Shaping a nanobody against a bacterial nucleotidyl transferase domain

The target is a bacterial polymerase nucleotidyl transferase domain-containing protein, or possibly one domain of it.

Target sequence: MPICQRHGIHRLSAFGSRTKGTARPDSDLDLLVEFEPGQVPGLIGLSAIEIELTEALGVKVDLRTAQELSPYFREDVLRQAQVVYDASGRAP

Starting binder, a nanobody of 115 residues: QLQLVESGGGLVQAGGSMRLSCAASRNIADTLVGWHRQAPGKQRELVAKILLGIAIYADSVKGRFTISRDNTKNTVYLQMNSLKVEDTAVYYCAASDDGPSYDYWGQGTQVTVSS

This is the structural model for those sequences.
């Protein structure tokens, strides 16, 4: 079952140490998520998505929205993040 | 239902390179796909897996193998560089609908590395 479609994910991006090549084997995977309008989950729903991704990948996933990012670094993170899934750019 | 077809295997000299392809019968952009291998007399082992744009590798192949996906072709690739005799195995493409268990398997493709 497609995890991003099932959870209303519009875009998912990687950032942090794994995008910079500084990650070690047990480093968290930092993902920035953007949800479809009207499909933003609550805290419990966000945690469920984190757990599902962690189980599938075998590494701890730390899932963040743009609103949760520090205001001091938000634009830099958004600019540096590498898109790993984009619902709008997906081939039919 | 998802069908997976591997291709690209064959004979290669040690130190050489080879690329395997796994063609899927539907969109796999949001599907966990893994390459596994089984050498004679050994248990099948994960080589690499990809979910979304995120790749995870077995320690034995890190730095030598690269998994990638072309969503326009519904195809996952395994680029194998610096091949060693111990990489000789049947390589299987597998996909999971849900969780860590793989529900769909290809037929396998033989990779033989000679010295």
């Amino acid at each position: 079952m497609p995890i991003c479609q099932r959870h209303g994910i519009h875009r998912l991006s990687a950032f942090g140490s794994r995008t910079k090549g500084t990650a070690r084997p047990d480093s968290d995977l930092d993902l920035l998520v953007e949800f479809e309008p009207g499909q933003v989950p609550g805290l419990i729903g966000l945690s469920a998505i984190e757990i599902e991704l962690t189980e599938a990948l075998g590494v701890k996933v730390d899932l963040r929205t743009a609103q949760e990012l520090s205001p001091y670094f938000r634009e830099d993170v958004l600019r540096q993040a590498q898109v790993v899934y984009d619902a709008s750019g997906r081939a039919p | 239902q998802l069908q997976l077809v591997e291709s690209g295997g064959g004979l290669v000299q040690a130190g050489g390179s080879m690329r395997l392809s796994c063609a899927a019968s539907r969109n796999i952009a949001d599907t966990l796909v893994g390459w596994h291998r089984q050498a004679p007399g050994k248990q099948r082992e994960l080589v690499a897996k990809i979910l979304l744009g995120i790749a995870i590798y077995a320690d034995s192949v890190k730095g030598r193998f690269t998994i990638s996906r072309d969503n326009t072709k519904n195809t996952v690739y395994l680029q194998m560089n610096s091949l060693k005799v111990e990489d000789t195995a049947v390589y299987y493409c597998a996909a999971s609908d849900d969780g860590p268990s793989y529900d769909y398997w290809g037929q396998g493709t033989q990779v033989t590395v000679s010295s």

The site brings together the target's N-terminal region, the helix running from Glu52 to Leu57, and strand residues including Leu12, Leu29, Leu31, Val84 and Tyr85. Numbering is sequential along each chain and follows no antibody scheme. Every mutation is in the binder, within its loops CDR1, CDR2 and CDR3. However plausible they look, all structures and binding effects here are computed, not measured.

Round 1. The starting nanobody, our first working design, receives Asp30Met, Ile54Glu and Pro100Val. Asp30 in CDR1 hydrogen-bonds to the target backbone at Ile3, Cys4 and Gln5; Ile54 in CDR2 sits among target Leu29, Leu31, Leu57 and Val84; Pro100 in CDR3 grazes target Glu55. The variant is predicted to bind far worse and cannot be placed reliably. Putting a charge into a hydrophobic cluster is a likely cause, though losing the aspartate may also matter.

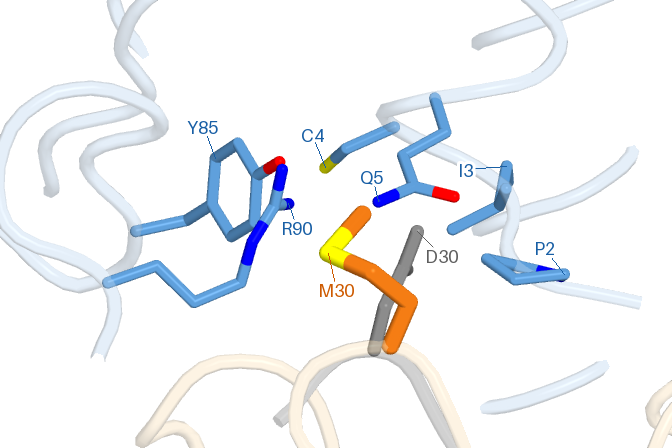
Asp30Met laid onto the earlier pose near target Pro2 to Gln5, with the old side chain gray, the new one orange and target residues blue. Only one of the repeated predictions is pictured each time, with dashes for its possible hydrogen bonds; only those that persist from model to model count as bonds in the text.

Round 2. Lys49Arg and Leu52Lys both alter CDR2. Lys49 hydrogen-bonds to the backbone of target Ala56 and Leu57, while Leu52 rests against target Cys4 and Tyr85. Predicted binding is much worse, and no dependable pose emerges. Arginine keeps the charge but may fit the helix end differently, and lysine at 52 probably suits its nonpolar surroundings poorly.

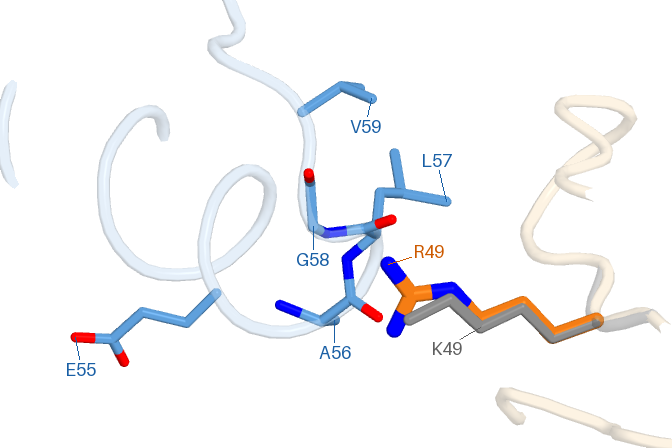
Lys49Arg superimposed on the earlier pose, beside target Ala56, Leu57 and Gly58.

Round 3. Leu51Trp and Ile54Gly change two residues that contact target Leu57, with Ile54 also reaching the strands. This pair is predicted to bind far worse, leaving the new contacts uncertain. Glycine presumably empties the space that isoleucine fills, and a tryptophan nearby need not reach that space.

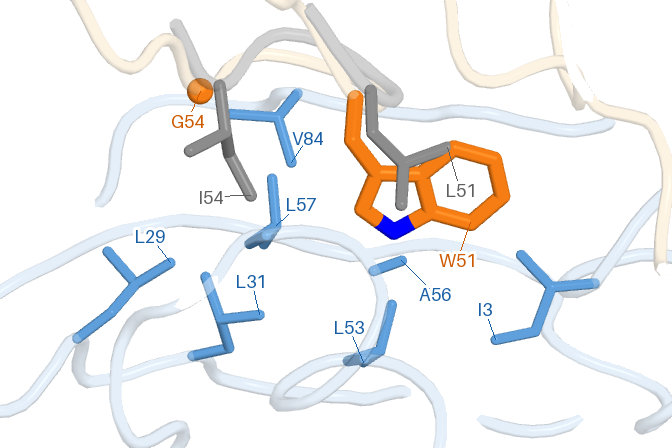
Leu51Trp and Ile54Gly laid onto the earlier pose among target Leu29, Leu31, Leu57 and Val84.

Round 4. Next come Leu52Phe and Gly53Leu. Leu52 touches target Cys4 and Tyr85, and Gly53 shares a backbone-to-backbone hydrogen bond with target Val84. The variant is predicted to bind better and becomes the working design. Phe52 adds target Ile3, Leu12 and Val84 to the old contacts, while Leu53 keeps the hydrogen bond and lies against target Val84 and Pro92. The wider hydrophobic contact seems to outweigh the loss of binder Asp30's hydrogen bonds to target Ile3 and Cys4.

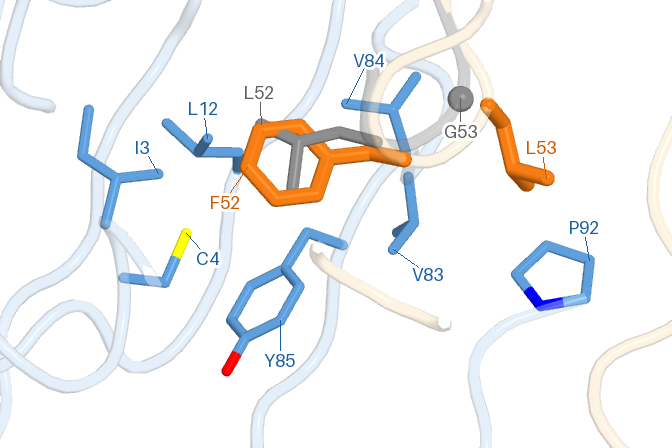
Leu52Phe and Gly53Leu with target Ile3, Cys4, Leu12, Val84, Tyr85 and Pro92.

Round 5. Asp30Tyr is combined with Phe52Gly and Leu53Glu. Asp30 now leans on target Pro2 and Tyr85, while Phe52 and Leu53 cover the surface around target Val84. The result is predicted to bind much worse, with no trustworthy pose. Removing the ring and charging its neighbour probably dismantles the hydrophobic contact.

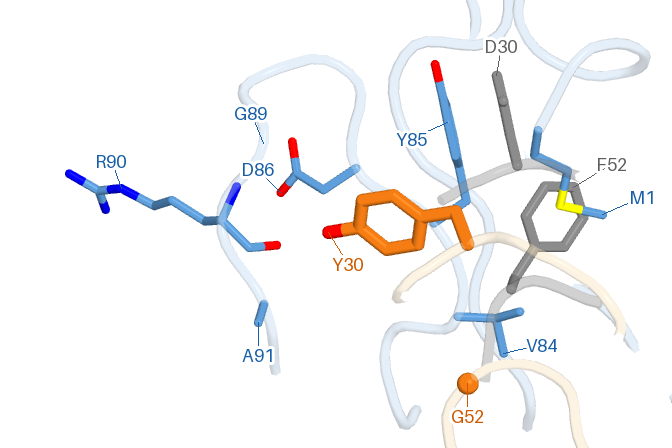
Asp30Tyr and Phe52Gly with target Met1, Val84, Tyr85 and Asp86.

Round 6. Asp30Ile and Lys49Phe replace the aspartate beside target Pro2 and Tyr85 and the lysine bonded to target Ala56 and Leu57. Modelled binding is far worse, and the binder's position is uncertain. Backbone carbonyls at a helix end welcome a positive hydrogen-bond donor, so phenylalanine is plausibly a poor substitute for lysine.

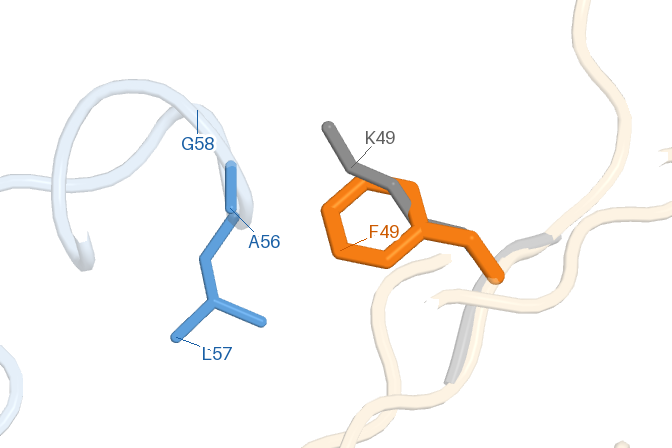
Lys49Phe overlaid on the earlier pose, next to target Ala56, Leu57 and Gly58.

Round 7. The mutations are Lys49Gln, Phe52Leu and Asp98Asn. Lys49 meets the target's helix end, Phe52 contacts the patch around target Leu12, and Asp98 just brushes target Arg6. Together they give a design predicted to bind far worse, without a reliable placement. The starting design docks with leucine at 52, so the smaller side chain may be only part of the explanation, alongside the two lost charges.

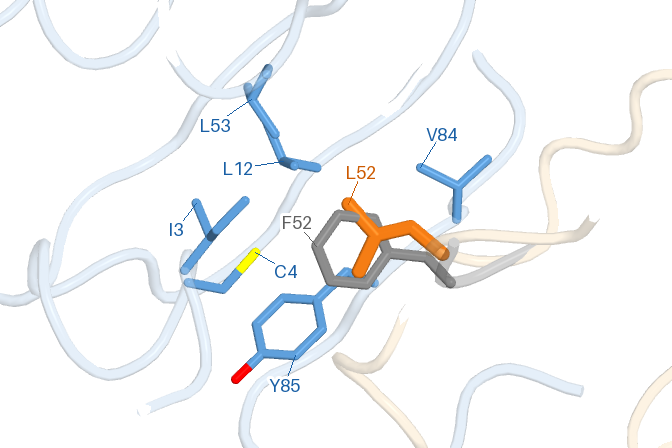
Phe52Leu with target Ile3, Cys4, Leu12, Val84 and Tyr85.

Round 8. Lys49Val accompanies Pro100Ser. The lysine bonds to the backbone of target Ala56 and Leu57, and the proline rests on target Glu55. This variant is predicted to bind much worse, and its contacts cannot be assigned. Valine's side chain cannot donate hydrogen bonds, a likely cost, although the proline's share is unknown.

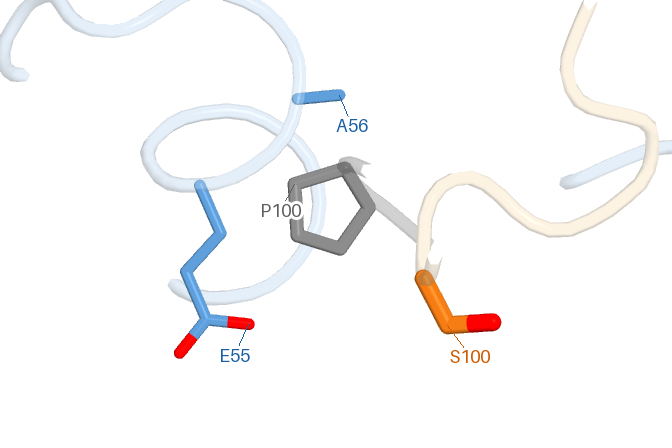
Pro100Ser laid onto the earlier pose beside target Glu55 and Ala56.

Round 9. Phe52Leu and Leu53Met exchange one hydrophobic pair for another. Phe52 touches target Ile3, Cys4, Leu12, Val84 and Tyr85, and Leu53 touches target Val84 and Pro92. The prediction is for far worse binding. Leu52 retains only target Cys4 and Tyr85; Met53 keeps its packing partners but loses the backbone hydrogen bond to target Val84. Shape appears to matter here as well as hydrophobicity.

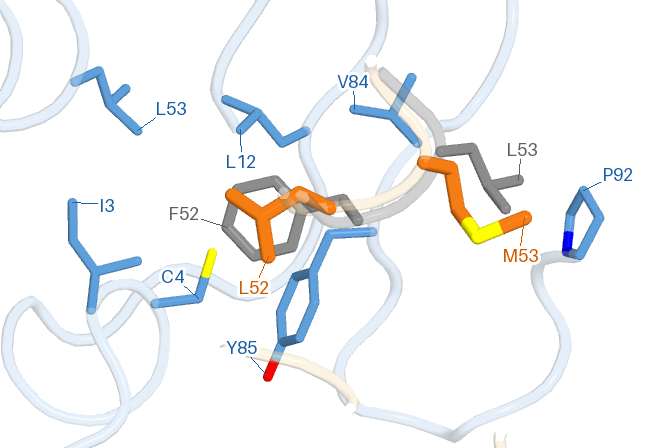
Phe52Leu and Leu53Met with target Cys4, Leu12, Val84, Tyr85 and Pro92.

Round 10. Leu32Glu changes a CDR1 residue lying on target Ala56, and Leu53Phe changes the partner of target Val84 and Pro92. The design is predicted to bind far worse and finds no convincing pose. A carboxylate may be unwelcome against alanine, or the rigid ring may disturb the backbone pairing.

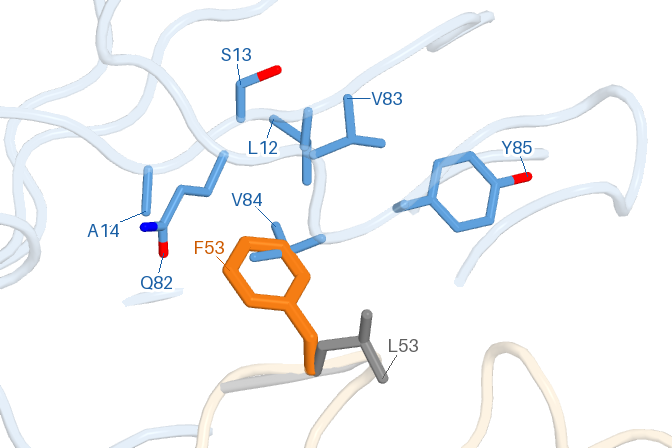
Leu53Phe superimposed on the earlier pose near target Leu12, Val83, Val84 and Tyr85.

Round 11. CDR2 takes Lys49Pro, Ile54Tyr and Ile56Trp. Lys49 bonds to the target's helix end, Ile54 fills the cluster around target Leu29 and Leu31, and Ile56 contacts target Val59. Binding is expected to be much worse, with the pose unresolved. Two large aromatics may crowd the site, while proline removes a donor and constrains the backbone.

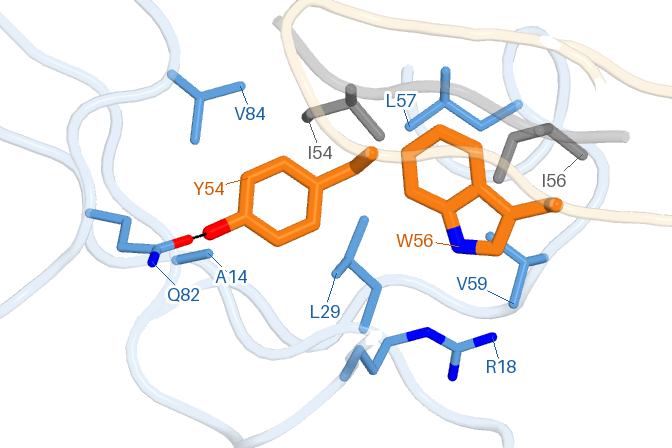
Ile54Tyr and Ile56Trp with target Leu29, Leu57, Val59 and Val84.

Round 12. Ala29Met, Thr31Tyr and Asp97Glu act at the rim. Ala29 and Thr31 have no consistent target contact, and Asp97 only skims target Met1. The variant is predicted to bind better, and all three mutations enter the working design. Glu97 lies against target Met1 and hydrogen-bonds to its backbone; Met29 and Tyr31 make no steady contact, and Phe52 loses target Ile3. Glutamate's longer reach could explain the gain, but its effect is not isolated.

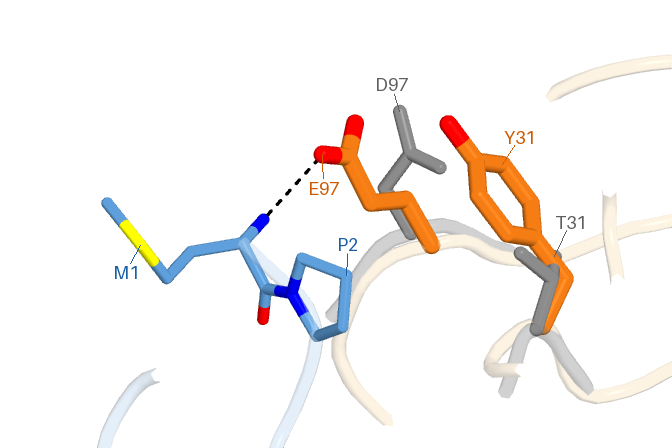
Asp97Glu and Thr31Tyr with target Met1 and Pro2.

Round 13. Ile56Pro is paired with Asp98Tyr. Ile56 touches target Val59, while Asp98 now forms a salt bridge with target Arg6, close to the like charge of target Glu52. The pair is predicted to bind far worse. Tyr98 contacts both charged residues without a salt bridge, and Pro56 merely grazes target Leu57. Binder Leu53 also loses its hydrogen bond to target Val84, and Ile54 loses target Leu31, suggesting that CDR2 has shifted.

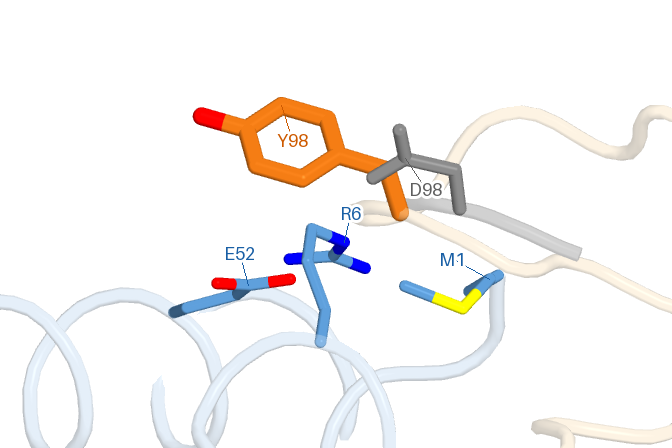
Asp98Tyr with target Met1, Arg6 and Glu52.

Round 14. Met29Thr alters a residue with no steady partner, and Leu53Val alters the one against target Val84 and Pro92. Much worse binding is predicted. Thr29 stays unengaged, and Val53 keeps only its packing against target Val84, without the hydrogen bond. Ile54's contact with target Leu31 and Asp98's salt bridge also disappear. Valine is shorter and branches closer to the backbone, which may unsettle the loop.

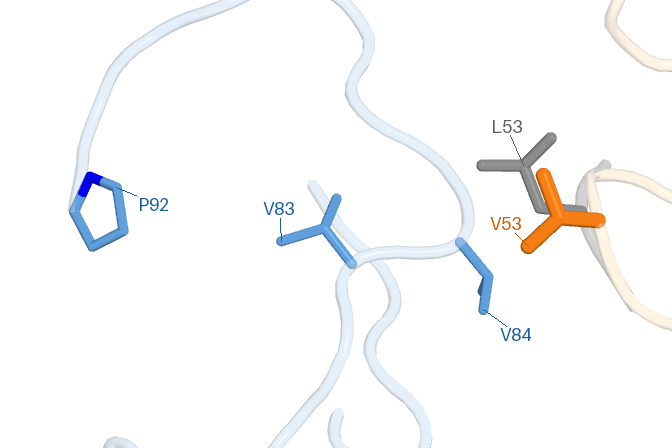
Leu53Val with target Val83, Val84 and Pro92.

Round 15. Ser101Thr and Tyr102Phe change two CDR3 residues, neither in steady contact with the target. The variant is predicted to bind better and takes over as the working design. The new residues make no steady contact either, so their contacts do not explain the gain.

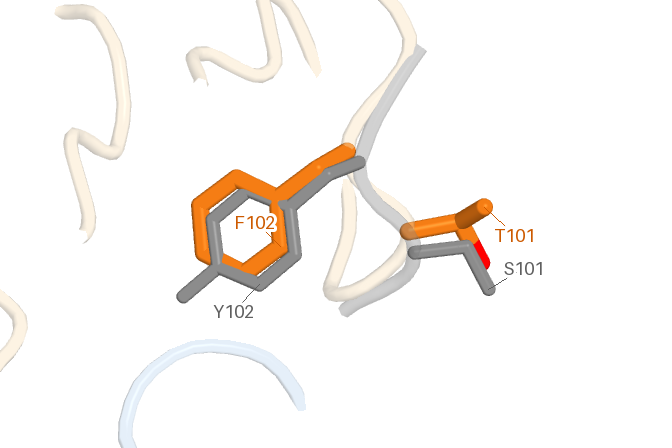
Ser101Thr and Tyr102Phe, with no target residue near enough to draw.

Round 16. This round combines Met29Thr, Leu51Val and Ile56Tyr. Met29 now rests on target Tyr85 and Gly89, Leu51 on target Leu57, and Ile56 on target Val59. The combination is predicted to bind far worse and has no dependable placement. Shortening two side chains may open gaps, while tyrosine may be too bulky at 56.

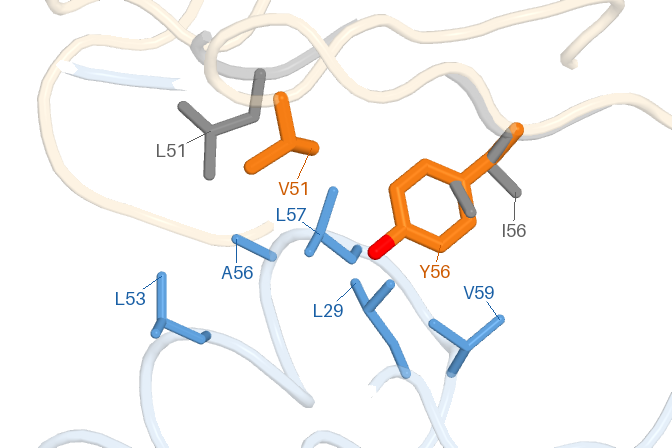
Ile56Tyr and Leu51Val laid onto the earlier pose near target Leu29, Leu57 and Val59.

Round 17. Asp30Leu comes with Phe52Val. Asp30 touches target Pro2 and hydrogen-bonds to target Gln5; Phe52 covers target Cys4, Leu12, Val84 and Tyr85. Computed binding is much worse, and the pose is uncertain. Leucine cannot supply a side-chain hydrogen bond, and valine probably spans too little of the ring's patch.

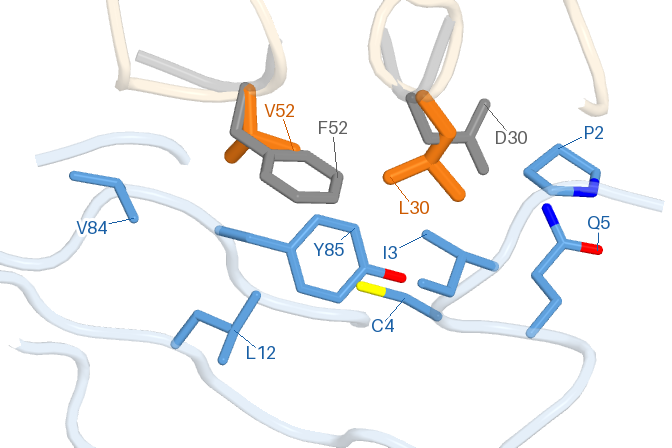
Phe52Val and Asp30Leu overlaid on the earlier pose with target Pro2, Cys4, Gln5, Leu12 and Tyr85.

Round 18. The mutations are Leu53Thr and Gly99Ala. Leu53 hydrogen-bonds to target Val84 and reaches target Pro92, while Gly99 lightly touches target Ala56. The variant is predicted to bind far worse. Ala99 settles against target Ala56, but Thr53 only skims target Val83 and Val84, and Glu97 loses target Pro2. Weakened pairing with the strand seems the likeliest cause.

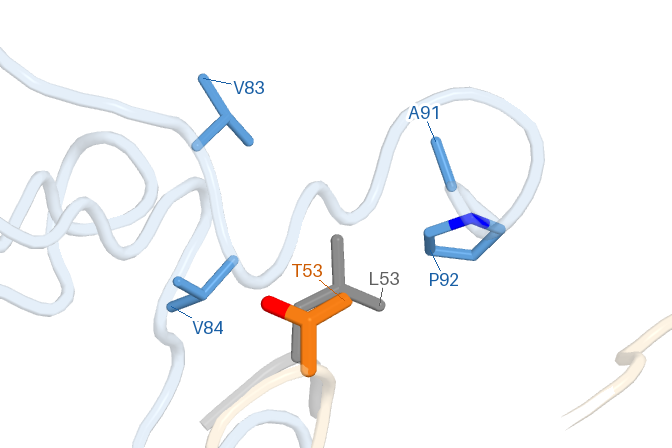
Leu53Thr with target Val83, Val84, Ala91 and Pro92.

The best design overall is the working design from round 15, which is predicted to bind far better than the start. It carries Ala29Met, Thr31Tyr, Leu52Phe, Gly53Leu, Asp97Glu, Ser101Thr and Tyr102Phe, and its interface is modelled with moderate confidence.

Final sequence: QLQLVESGGGLVQAGGSMRLSCAASRNIMDYLVGWHRQAPGKQRELVAKILFLIAIYADSVKGRFTISRDNTKNTVYLQMNSLKVEDTAVYYCAASEDGPTFDYWGQGTQVTVSS

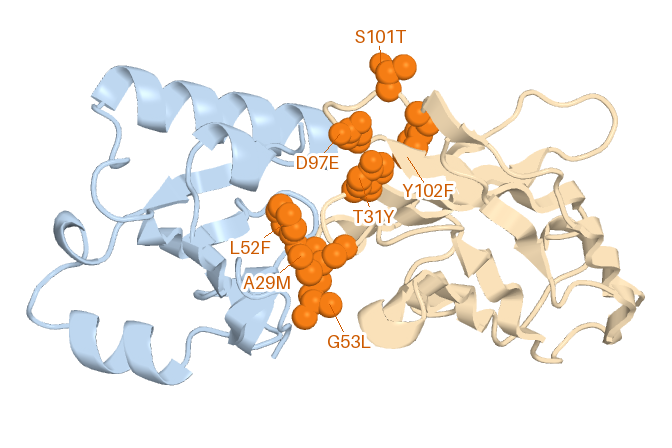
The whole final complex, with the target pale blue, the binder pale orange and side chains that differ from the start as orange spheres.

The predictions favor a closely fitted hydrophobic CDR2. Phenylalanine at 52 covers target Cys4, Leu12, Val84 and Tyr85, and leucine at 53 reaches target Pro92 while preserving the backbone hydrogen bond to target Val84. Medium-sized aliphatic side chains at 51, 54 and 56 fit against target Leu29, Leu31, Leu57 and Val59, and lysine at 49 donates hydrogen bonds to the helix end.

At the rim they favor acidic residues facing the target's N-terminal region: Asp30 for target Gln5, Glu97 for target Met1 and Pro2, and Asp98 for target Arg6. Binder Met29, Tyr31 and Pro100 add packing in the final model.

The predictions disfavor designs that put charge or glycine at 52 or 54, shrink Phe52, replace Leu53 or Lys49, or introduce large aromatics at 51, 54 or 56. Because every round changes several residues, these preferences rest on combinations, and the share belonging to any one position remains an inference.